The target was a MORN repeat-containing protein from Actinomycetes.

Target sequence: MRTRARVGIVAAMATVLVGATSTAAYADYYTSGCRNAYNDSGGLDCWVMFWKDGIALGGGEFHAYGEHLFAYDSWADGRGVYVGATWWEGSYKHSNGFKLTSGANTSRTLDLGNIPEGTSVTFTSCQTDDGALLNCRTQTARA

Starting nanobody, numbered sequentially rather than by an antibody scheme: DVQLQASGGGSVQAGGSLRLSCVASQNIDKFWYMGWYRQVPGSQRERVALIGRVFIDYAGSVEGRFTISRDNAKNSIYLQMNNLKPEDSAVYYCRANGNGGYWGQGTQVTVSS

The predicted pose of the binder on its target:
């Protein structure tokens, strides 16, 4: 069975699900969370990690210090990883993100630029499948 | 090439504590995450705990009893294991992942009833 997402980010709600073994590189479950940023007083870091059969396939992170998105892909047969951030400055909406599709053992950081301290940032991370987003998890981070 | 040296295993009675250490041959801030896996004979290695720059993840069977930590200045991670049970007996392996995956030599943990 193939899993696909053809629309933008959809919050798929499973904070932790233990799933069955599969030969496809789709995640069986994900783990996610946010915590106070070590290096940025008032900031909130967030992360999503995609798992299959106890193996970490990849993940996405928002780092409040330096306002970065980070994604990595650990598995040769795995899908890619998407990370994205949306925030407001007054009435103006900012959005930026990327898909990491370079294959196993790759990573990428995206500098989001200056985000005002204390700004709520909608952070989303998904697996990718041929450009489509699937298994998305959205969390509220803080710059 | 990265080398990981695990230590701190041993024998302890149920309810006891042990602390495992893993020292990397290079700066650990280059890795996406490090952690501990364990293996009993005849089974696959299972995740115990992982630590990244912004996250910590525990297997459900050890949450609340084990604590993972890292010290970048010493290129090390640690696993404090409290309230040990006989089912925690295994060879414990250190892992680091980041542009390649690396395993350390195992350290035996034996918990007797």
């Amino acid at each position: 069975m193939r899993t696909r997402a053809r629309v933008g980010i959809v919050a798929a709600m499973a904070t932790v699900l233990v799933g069955a073994t599969s030969t496809a590189a789709y995640a069986d479950y994900y783990t996610s969370g946010c915590r106070n940023a070590y290096n940025d007083s008032g900031g909130l870091d967030c992360w999503v990690m995609f798992w299959k059969d106890g193996i970490a396939l990849g993940g996405g992170e928002f780092h409040a210090y330096g306002e970065h998105l980070f994604a990595y892909d650990s598995w040769a047969d795995g899908r890619g990883v998407y990370v994205g951030a949306t925030w407001w400055e007054g009435s103006y909406k900012h959005s930026n993100g990327f898909k990491l599709t370079s294959g196993a053992n790759t990573s990428r950081t995206l500098d989001l630029g200056n985000i005002p301290e204390g700004t709520s940032v909608t952070f989303t991370s998904c697996q990718t499948d041929d450009g489509a987003l699937l298994n998305c998890r959205t969390q509220t981070a803080r710059a | 090439d990265v080398q990981l040296q695990a230590s701190g295993g041993g024998s302890v009675q149920a309810g006891g504590s042990l602390r495992l250490s893993c020292v990397a041959s290079q700066n650990i801030d280059k890795f996406w995450y490090m952690g501990w896996y364990r293996q009993v004979p005849g089974s696959q290695r299972e995740r115990v705990a992982l630590i990244g720059r912004v996250f910590i993840d525990y297997a459900g069977s050890v949450e609340g009893r084990f604590t993972i930590s890292r010290d970048n200045a010493k290129n090390s991670i640690y696993l404090q294991m409290n309230n040990l049970k006989p089912e925690d007996s295994a060879v414990y392996y250190c892992r680091a992942n980041g542009n390649g995956g690396y395993w350390g030599q195992g350290t035996q943990v034996t918990v007797s009833s």

All structures and binding outcomes described here were computed, not measured.

The first variant carried N99→R in the binder's CDR3, where the asparagine only grazed target N105. Predicted binding was essentially unchanged, and the starting design remained the current lead. The arginine brushed target N105 and S107, apparently too lightly to matter, while binder R53 lost its backbone hydrogen bond to target R35.

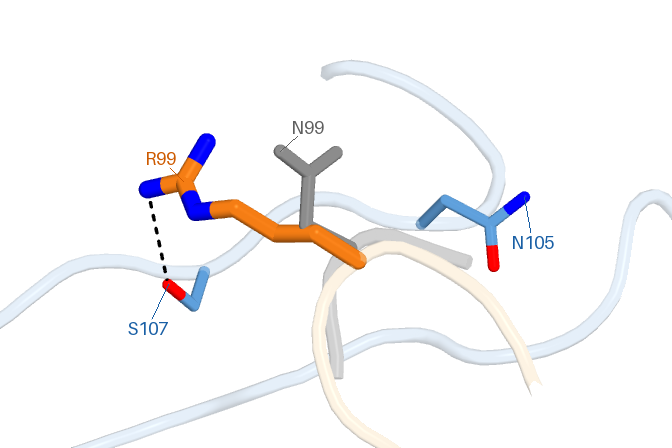
N99→R near target N105 and S107, with the old side chain gray, the new one orange and target residues blue. Here and below, any dashes link polar atoms that lie close in one sampled model; the description keeps to bonds found in a majority of the models.

R53→A and F55→H came together in CDR2. R53 had bonded through its backbone to target R35, and F55 had rested on target W47 and M49. The variant scored far below the current lead and had no reliable pose. A polar histidine may suit that hydrophobic patch poorly, but either mutation could have been responsible.

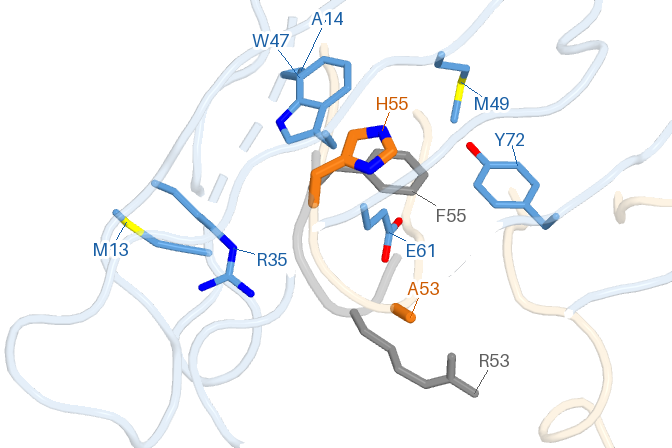
R53→A and F55→H, with target residues including R35, W47 and M49.

R53→V was paired with D57→A, replacing the same arginine and a CDR2 aspartate that lightly touched target T31 and W51. Predicted binding was much weaker, with no dependable placement of the binder. Valine can still make backbone hydrogen bonds, so altered loop shape or the loss of either charged side chain may have mattered.

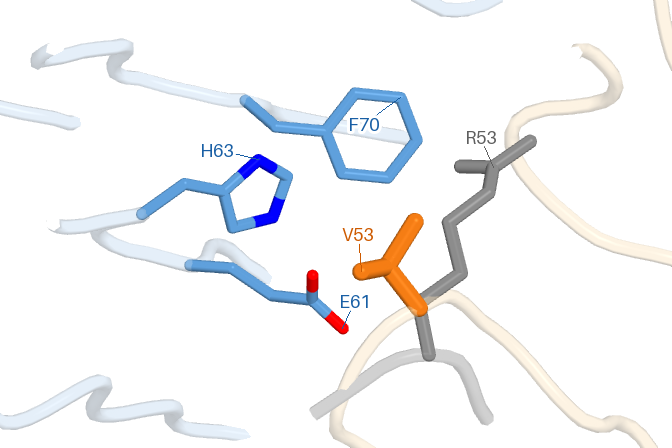
R53→V beside target E61, H63 and F70.

G100→L added a side chain to a CDR3 position that skimmed target N105. The variant scored about level with the current lead and was set aside. The leucine found no lasting contact, suggesting that its hydrophobic bulk had nothing to cover.

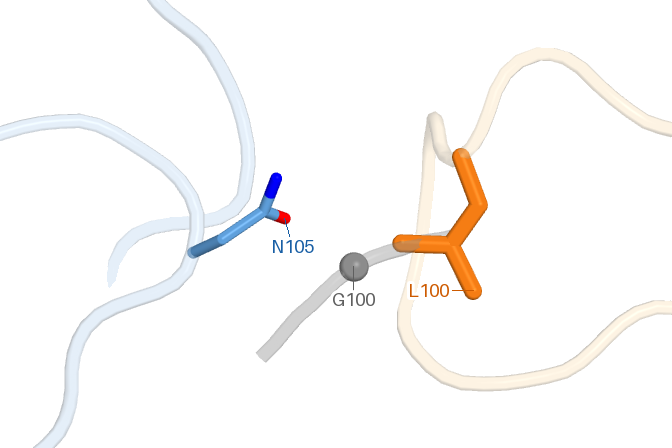
G100→L near target N105, with the earlier binder overlaid on the variant's pose.

N97→R replaced a CDR3 asparagine that hydrogen-bonded to target S74. The modelled interface improved, and this variant became the current lead. Arginine lay against target S74 and hydrogen-bonded to its backbone and to target N105, probably helped by its long reach and multiple donor groups. Binder I56 and D57 also settled against target R35 and W47, respectively, although the backbone bond from R53 was lost.

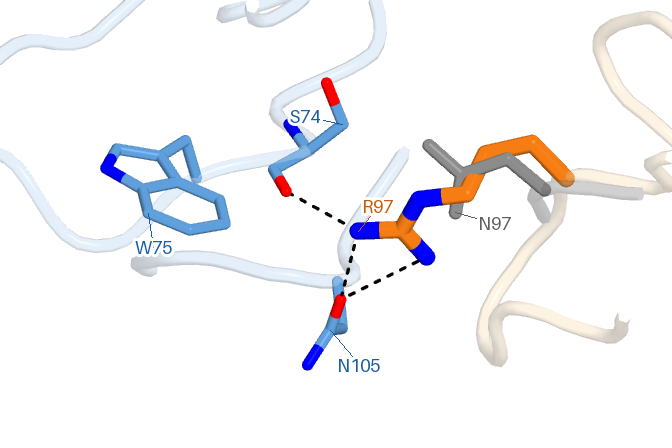
N97→R with target S74, W75 and N105.

I56→F and R97→Y placed aromatic rings at the CDR2 contact with target R35 and the CDR3 contact with target S74 and N105. Predicted binding was reduced. Tyrosine preserved the arginine's contacts and phenylalanine added target W47, but binder W32 lost touch with target D73, and binder D57 with target W47. The rings may have displaced neighbours, though their effects could not be separated.

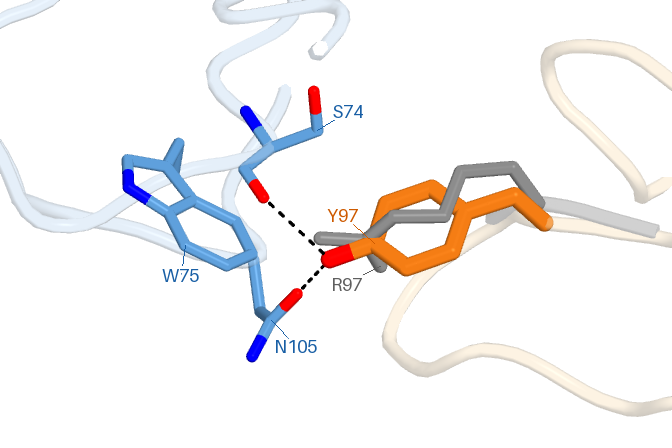
R97→Y with target S74, W75 and N105.

M34→I, at a CDR1 position with no regular target contact, was combined with N99→R, where the asparagine grazed target N105 and T106. The pair was predicted to stabilize the complex, and both were carried forward in the current lead. I34 made no steady contact and R99 only brushed target N105, but binder D57 gained packing and a hydrogen bond with target T31. The effect was probably indirect. N99→R had been neutral on the starting design, but M34→I was never tested alone, so the credit stayed with the pair.

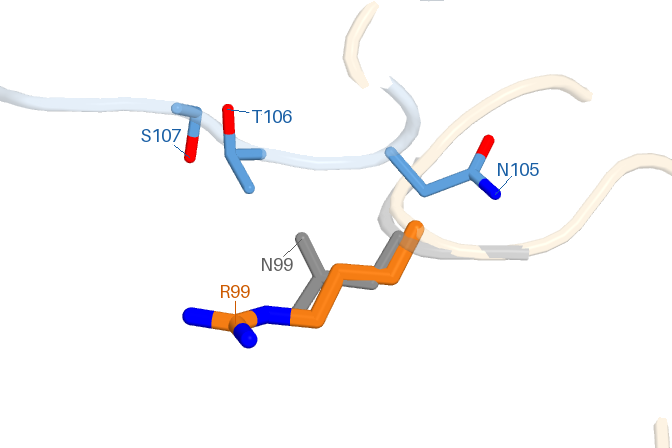
N99→R with target N105, T106 and S107.

W32→Y and F55→N changed two aromatic residues. In CDR1, W32 had spread across target F70, Y72, D73, S74, N105, T106 and S107, while F55 had covered target W47, M49 and E61. The modelled interface deteriorated sharply, leaving no trustworthy pose. Both replacements were smaller and more polar, so either could have cost hydrophobic packing.

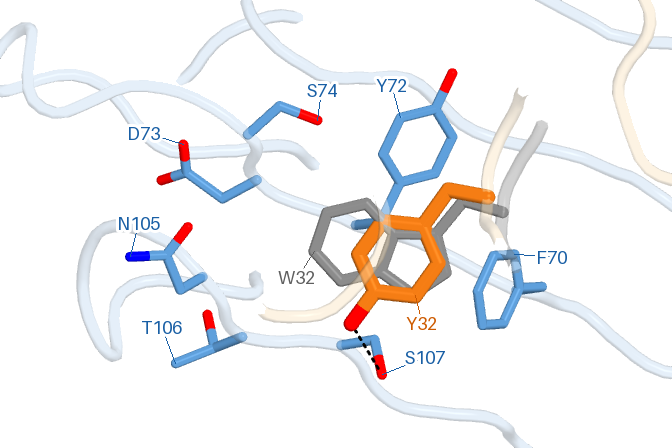
W32→Y with target F70, Y72, D73, S74 and N105 to S107.

W32→Y was then made alone, at the same broad contact. It scored far below the current lead, again without a reliable pose. This mutation was therefore sufficient for a large loss, and the previous variant could not establish the effect of F55→N. Tyrosine's single ring probably could not span the surface covered by tryptophan's fused rings.

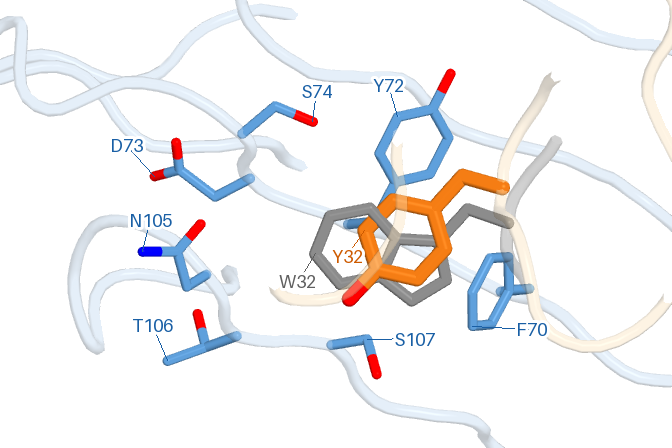
W32→Y as a single mutation, with target residues including F70, Y72 and N105.

L50→E and R99→Y replaced a CDR2 leucine lying against target M49 and W51 and the arginine skimming target N105. Predicted binding was far weaker, and the binder could not be placed with confidence. Burying a carboxylate against nonpolar side chains is costly, making L50→E the likelier cause, although it was not isolated.

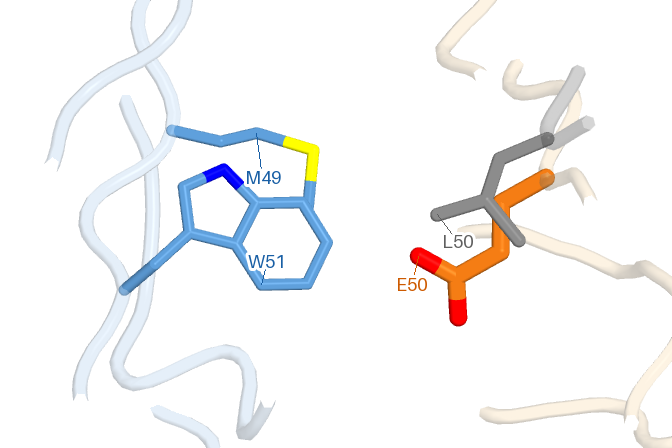
L50→E beside target M49 and W51.

R97→H shortened the side chain that bridged target S74 and N105. Predicted binding was greatly reduced. Histidine still touched S74 and bonded to N105, but missed the S74 backbone. Binder W32 also lost target S74, while binder Y33 gained target A56. Shorter reach may have contributed, though these modest shifts did not fully explain so large a drop.

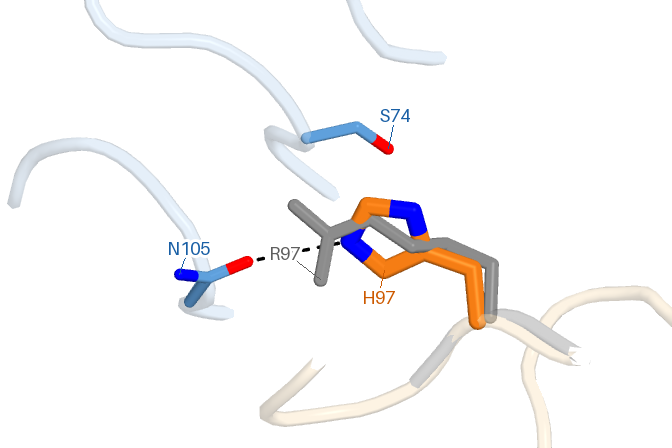
R97→H with target S74 and N105.

F55→V put a small, branched side chain where the ring had contacted target W47, M49 and E61. The variant scored above the current lead and replaced it. Valine kept the packing on W47 and M49, and binder G52, R53 and V55 all gained backbone hydrogen bonds to target R35. R53 also bonded to the backbone of target Y65. A compact residue that favors extended backbone conformations plausibly let CDR2 sit closer while staying hydrophobic.

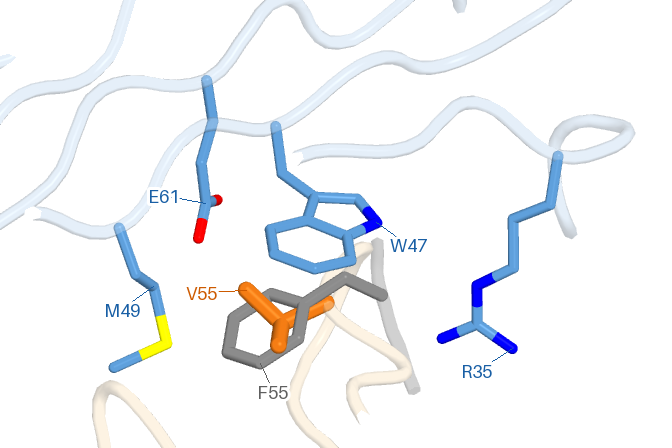
F55→V with target R35, W47, M49 and E61.

K30→S removed a charge from a CDR1 position with no persistent target contact. Predicted binding was effectively unchanged, and the lysine stayed. Serine made no steady contact either, consistent with a site outside the interface, although binder R53 lost its bond to target Y65.

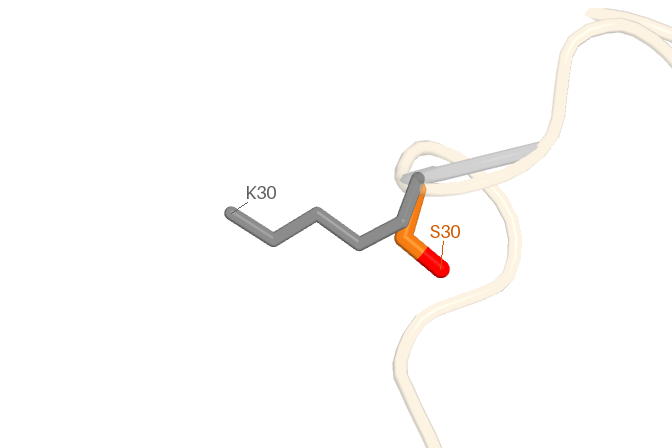
K30→S, with no target residue close enough to be drawn.

V55→M lengthened the residue that packed on target W47 and M49 and bonded through its backbone to target R35. The modelled interface neither improved nor deteriorated appreciably, so valine was retained. Methionine kept the packing, but the bonds from binder positions 52 and 55 to target R35 disappeared, as did the bond to target Y65 and binder V54's contact with target W47. Nonpolar packing without a bulky ring may thus have mattered more than any individual hydrogen bond.

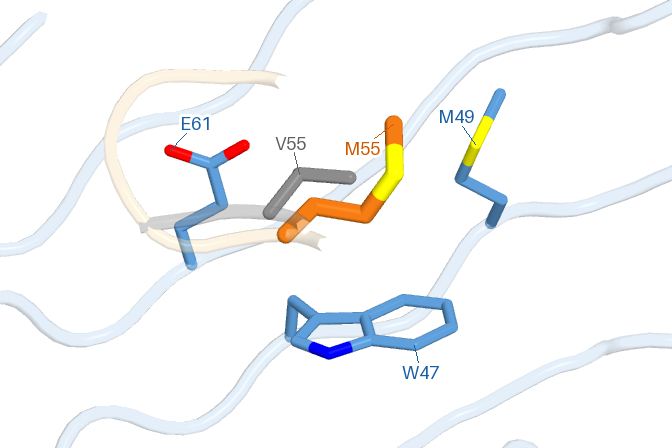
V55→M with target W47, M49 and E61.

I56→K introduced a positive charge where isoleucine leaned on target R35. The variant scored about the same as the current lead and was not adopted. Lysine still packed against R35 despite their like charges. Binder R53 exchanged target H63 and Y65 for Y38, and binder V54 gained target Y38 and C46, which may have offset any repulsion.

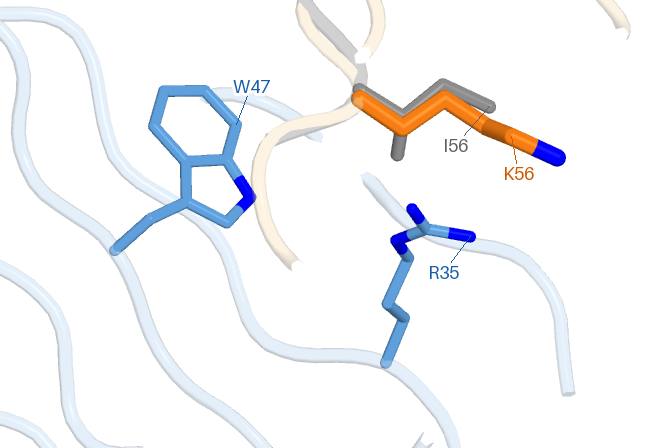
I56→K with target R35 and W47.

D57→P replaced the aspartate that hydrogen-bonded to target T31 and packed against it and target W47. Predicted binding was much weaker, and no convincing pose emerged. Proline cannot supply that side-chain hydrogen bonding, and its constrained backbone may also have distorted CDR2.

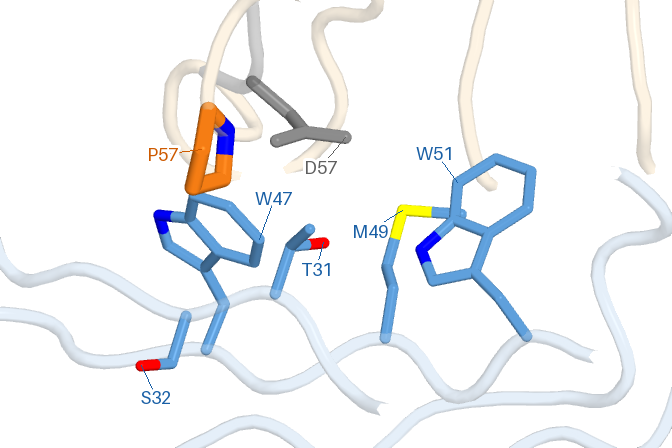
D57→P overlaid on the earlier design's pose, with target T31, S32, W47, M49 and W51.

L50→V and I56→F altered the contacts with target M49 and W51 and with target R35, respectively. Together they were predicted to destabilize the complex. Valine hardly reached its partners, while phenylalanine stayed on R35. Binder Y33 gained target A56, but binder G52 and R53 lost their bonds to R35, and framework Q44 lost its bond to the backbone of target D53. Looser packing at position 50 was a plausible cause, but so was I56→F, which had also appeared in an earlier lower-scoring pair.

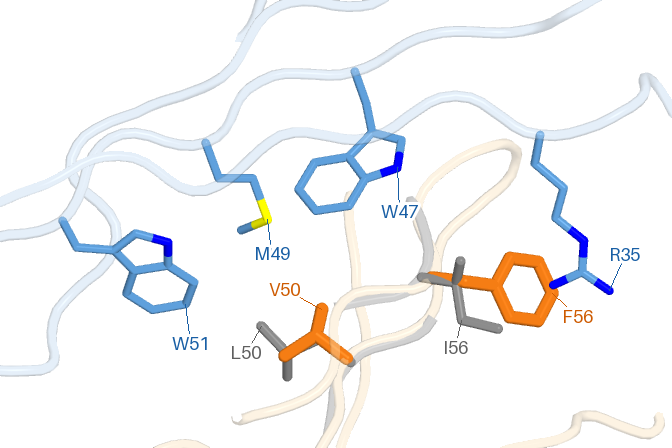
L50→V and I56→F with target R35, W47, M49 and W51.

D57→F put an aromatic ring in place of the aspartate contacting target T31 and W47. It scored far below the current lead. The ring touched T31 but lost the hydrogen bond and the W47 contact. Binder Y33 lost target Y72 and Q44 lost target D53, while framework R47 gained a bond to the backbone of target G54. Together with the alanine and proline variants, this suggested a need for a small polar side chain.

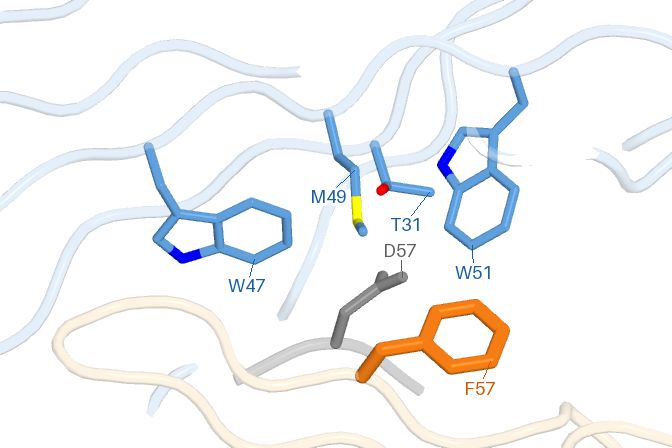
D57→F with target T31, W47, M49 and W51.

The best design overall combined M34→I, F55→V, N97→R and N99→R. It scored far above the starting nanobody and had a confidently modelled interface.

Final sequence: DVQLQASGGGSVQAGGSLRLSCVASQNIDKFWYIGWYRQVPGSQRERVALIGRVVIDYAGSVEGRFTISRDNAKNSIYLQMNNLKPEDSAVYYCRARGRGGYWGQGTQVTVSS

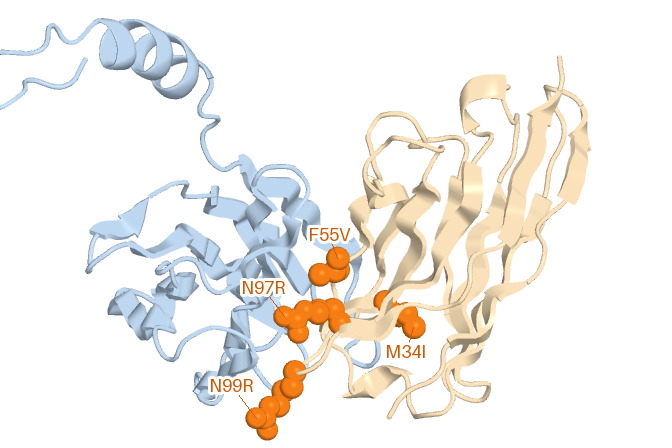
The final complex, with the target pale blue, the binder pale orange and side chains that differ from the start as orange spheres.

Against this target, the predictions favored tryptophan at binder position 32, covering the surface around target F70, Y72 and N105, and arginine at 97, reaching target S74 and N105. In CDR2 they favored valine or methionine at 55 over target W47 and M49, and aspartate at 57 beside target T31. The backbone of binder residues 52 to 55 lay along target R35, with Y33 and V54, never varied, adding packing. Leucine at 50, against target M49 and W51, and arginine at 53 also seemed worth keeping, though they were changed only in pairs. Positions 30 and 100 tolerated the substitutions tried, as did 56 with lysine. The predictions argued against tyrosine at 32, histidine at 97 and proline or phenylalanine at 57, and more tentatively against a charged or shorter residue at 50 and an aromatic ring at 56.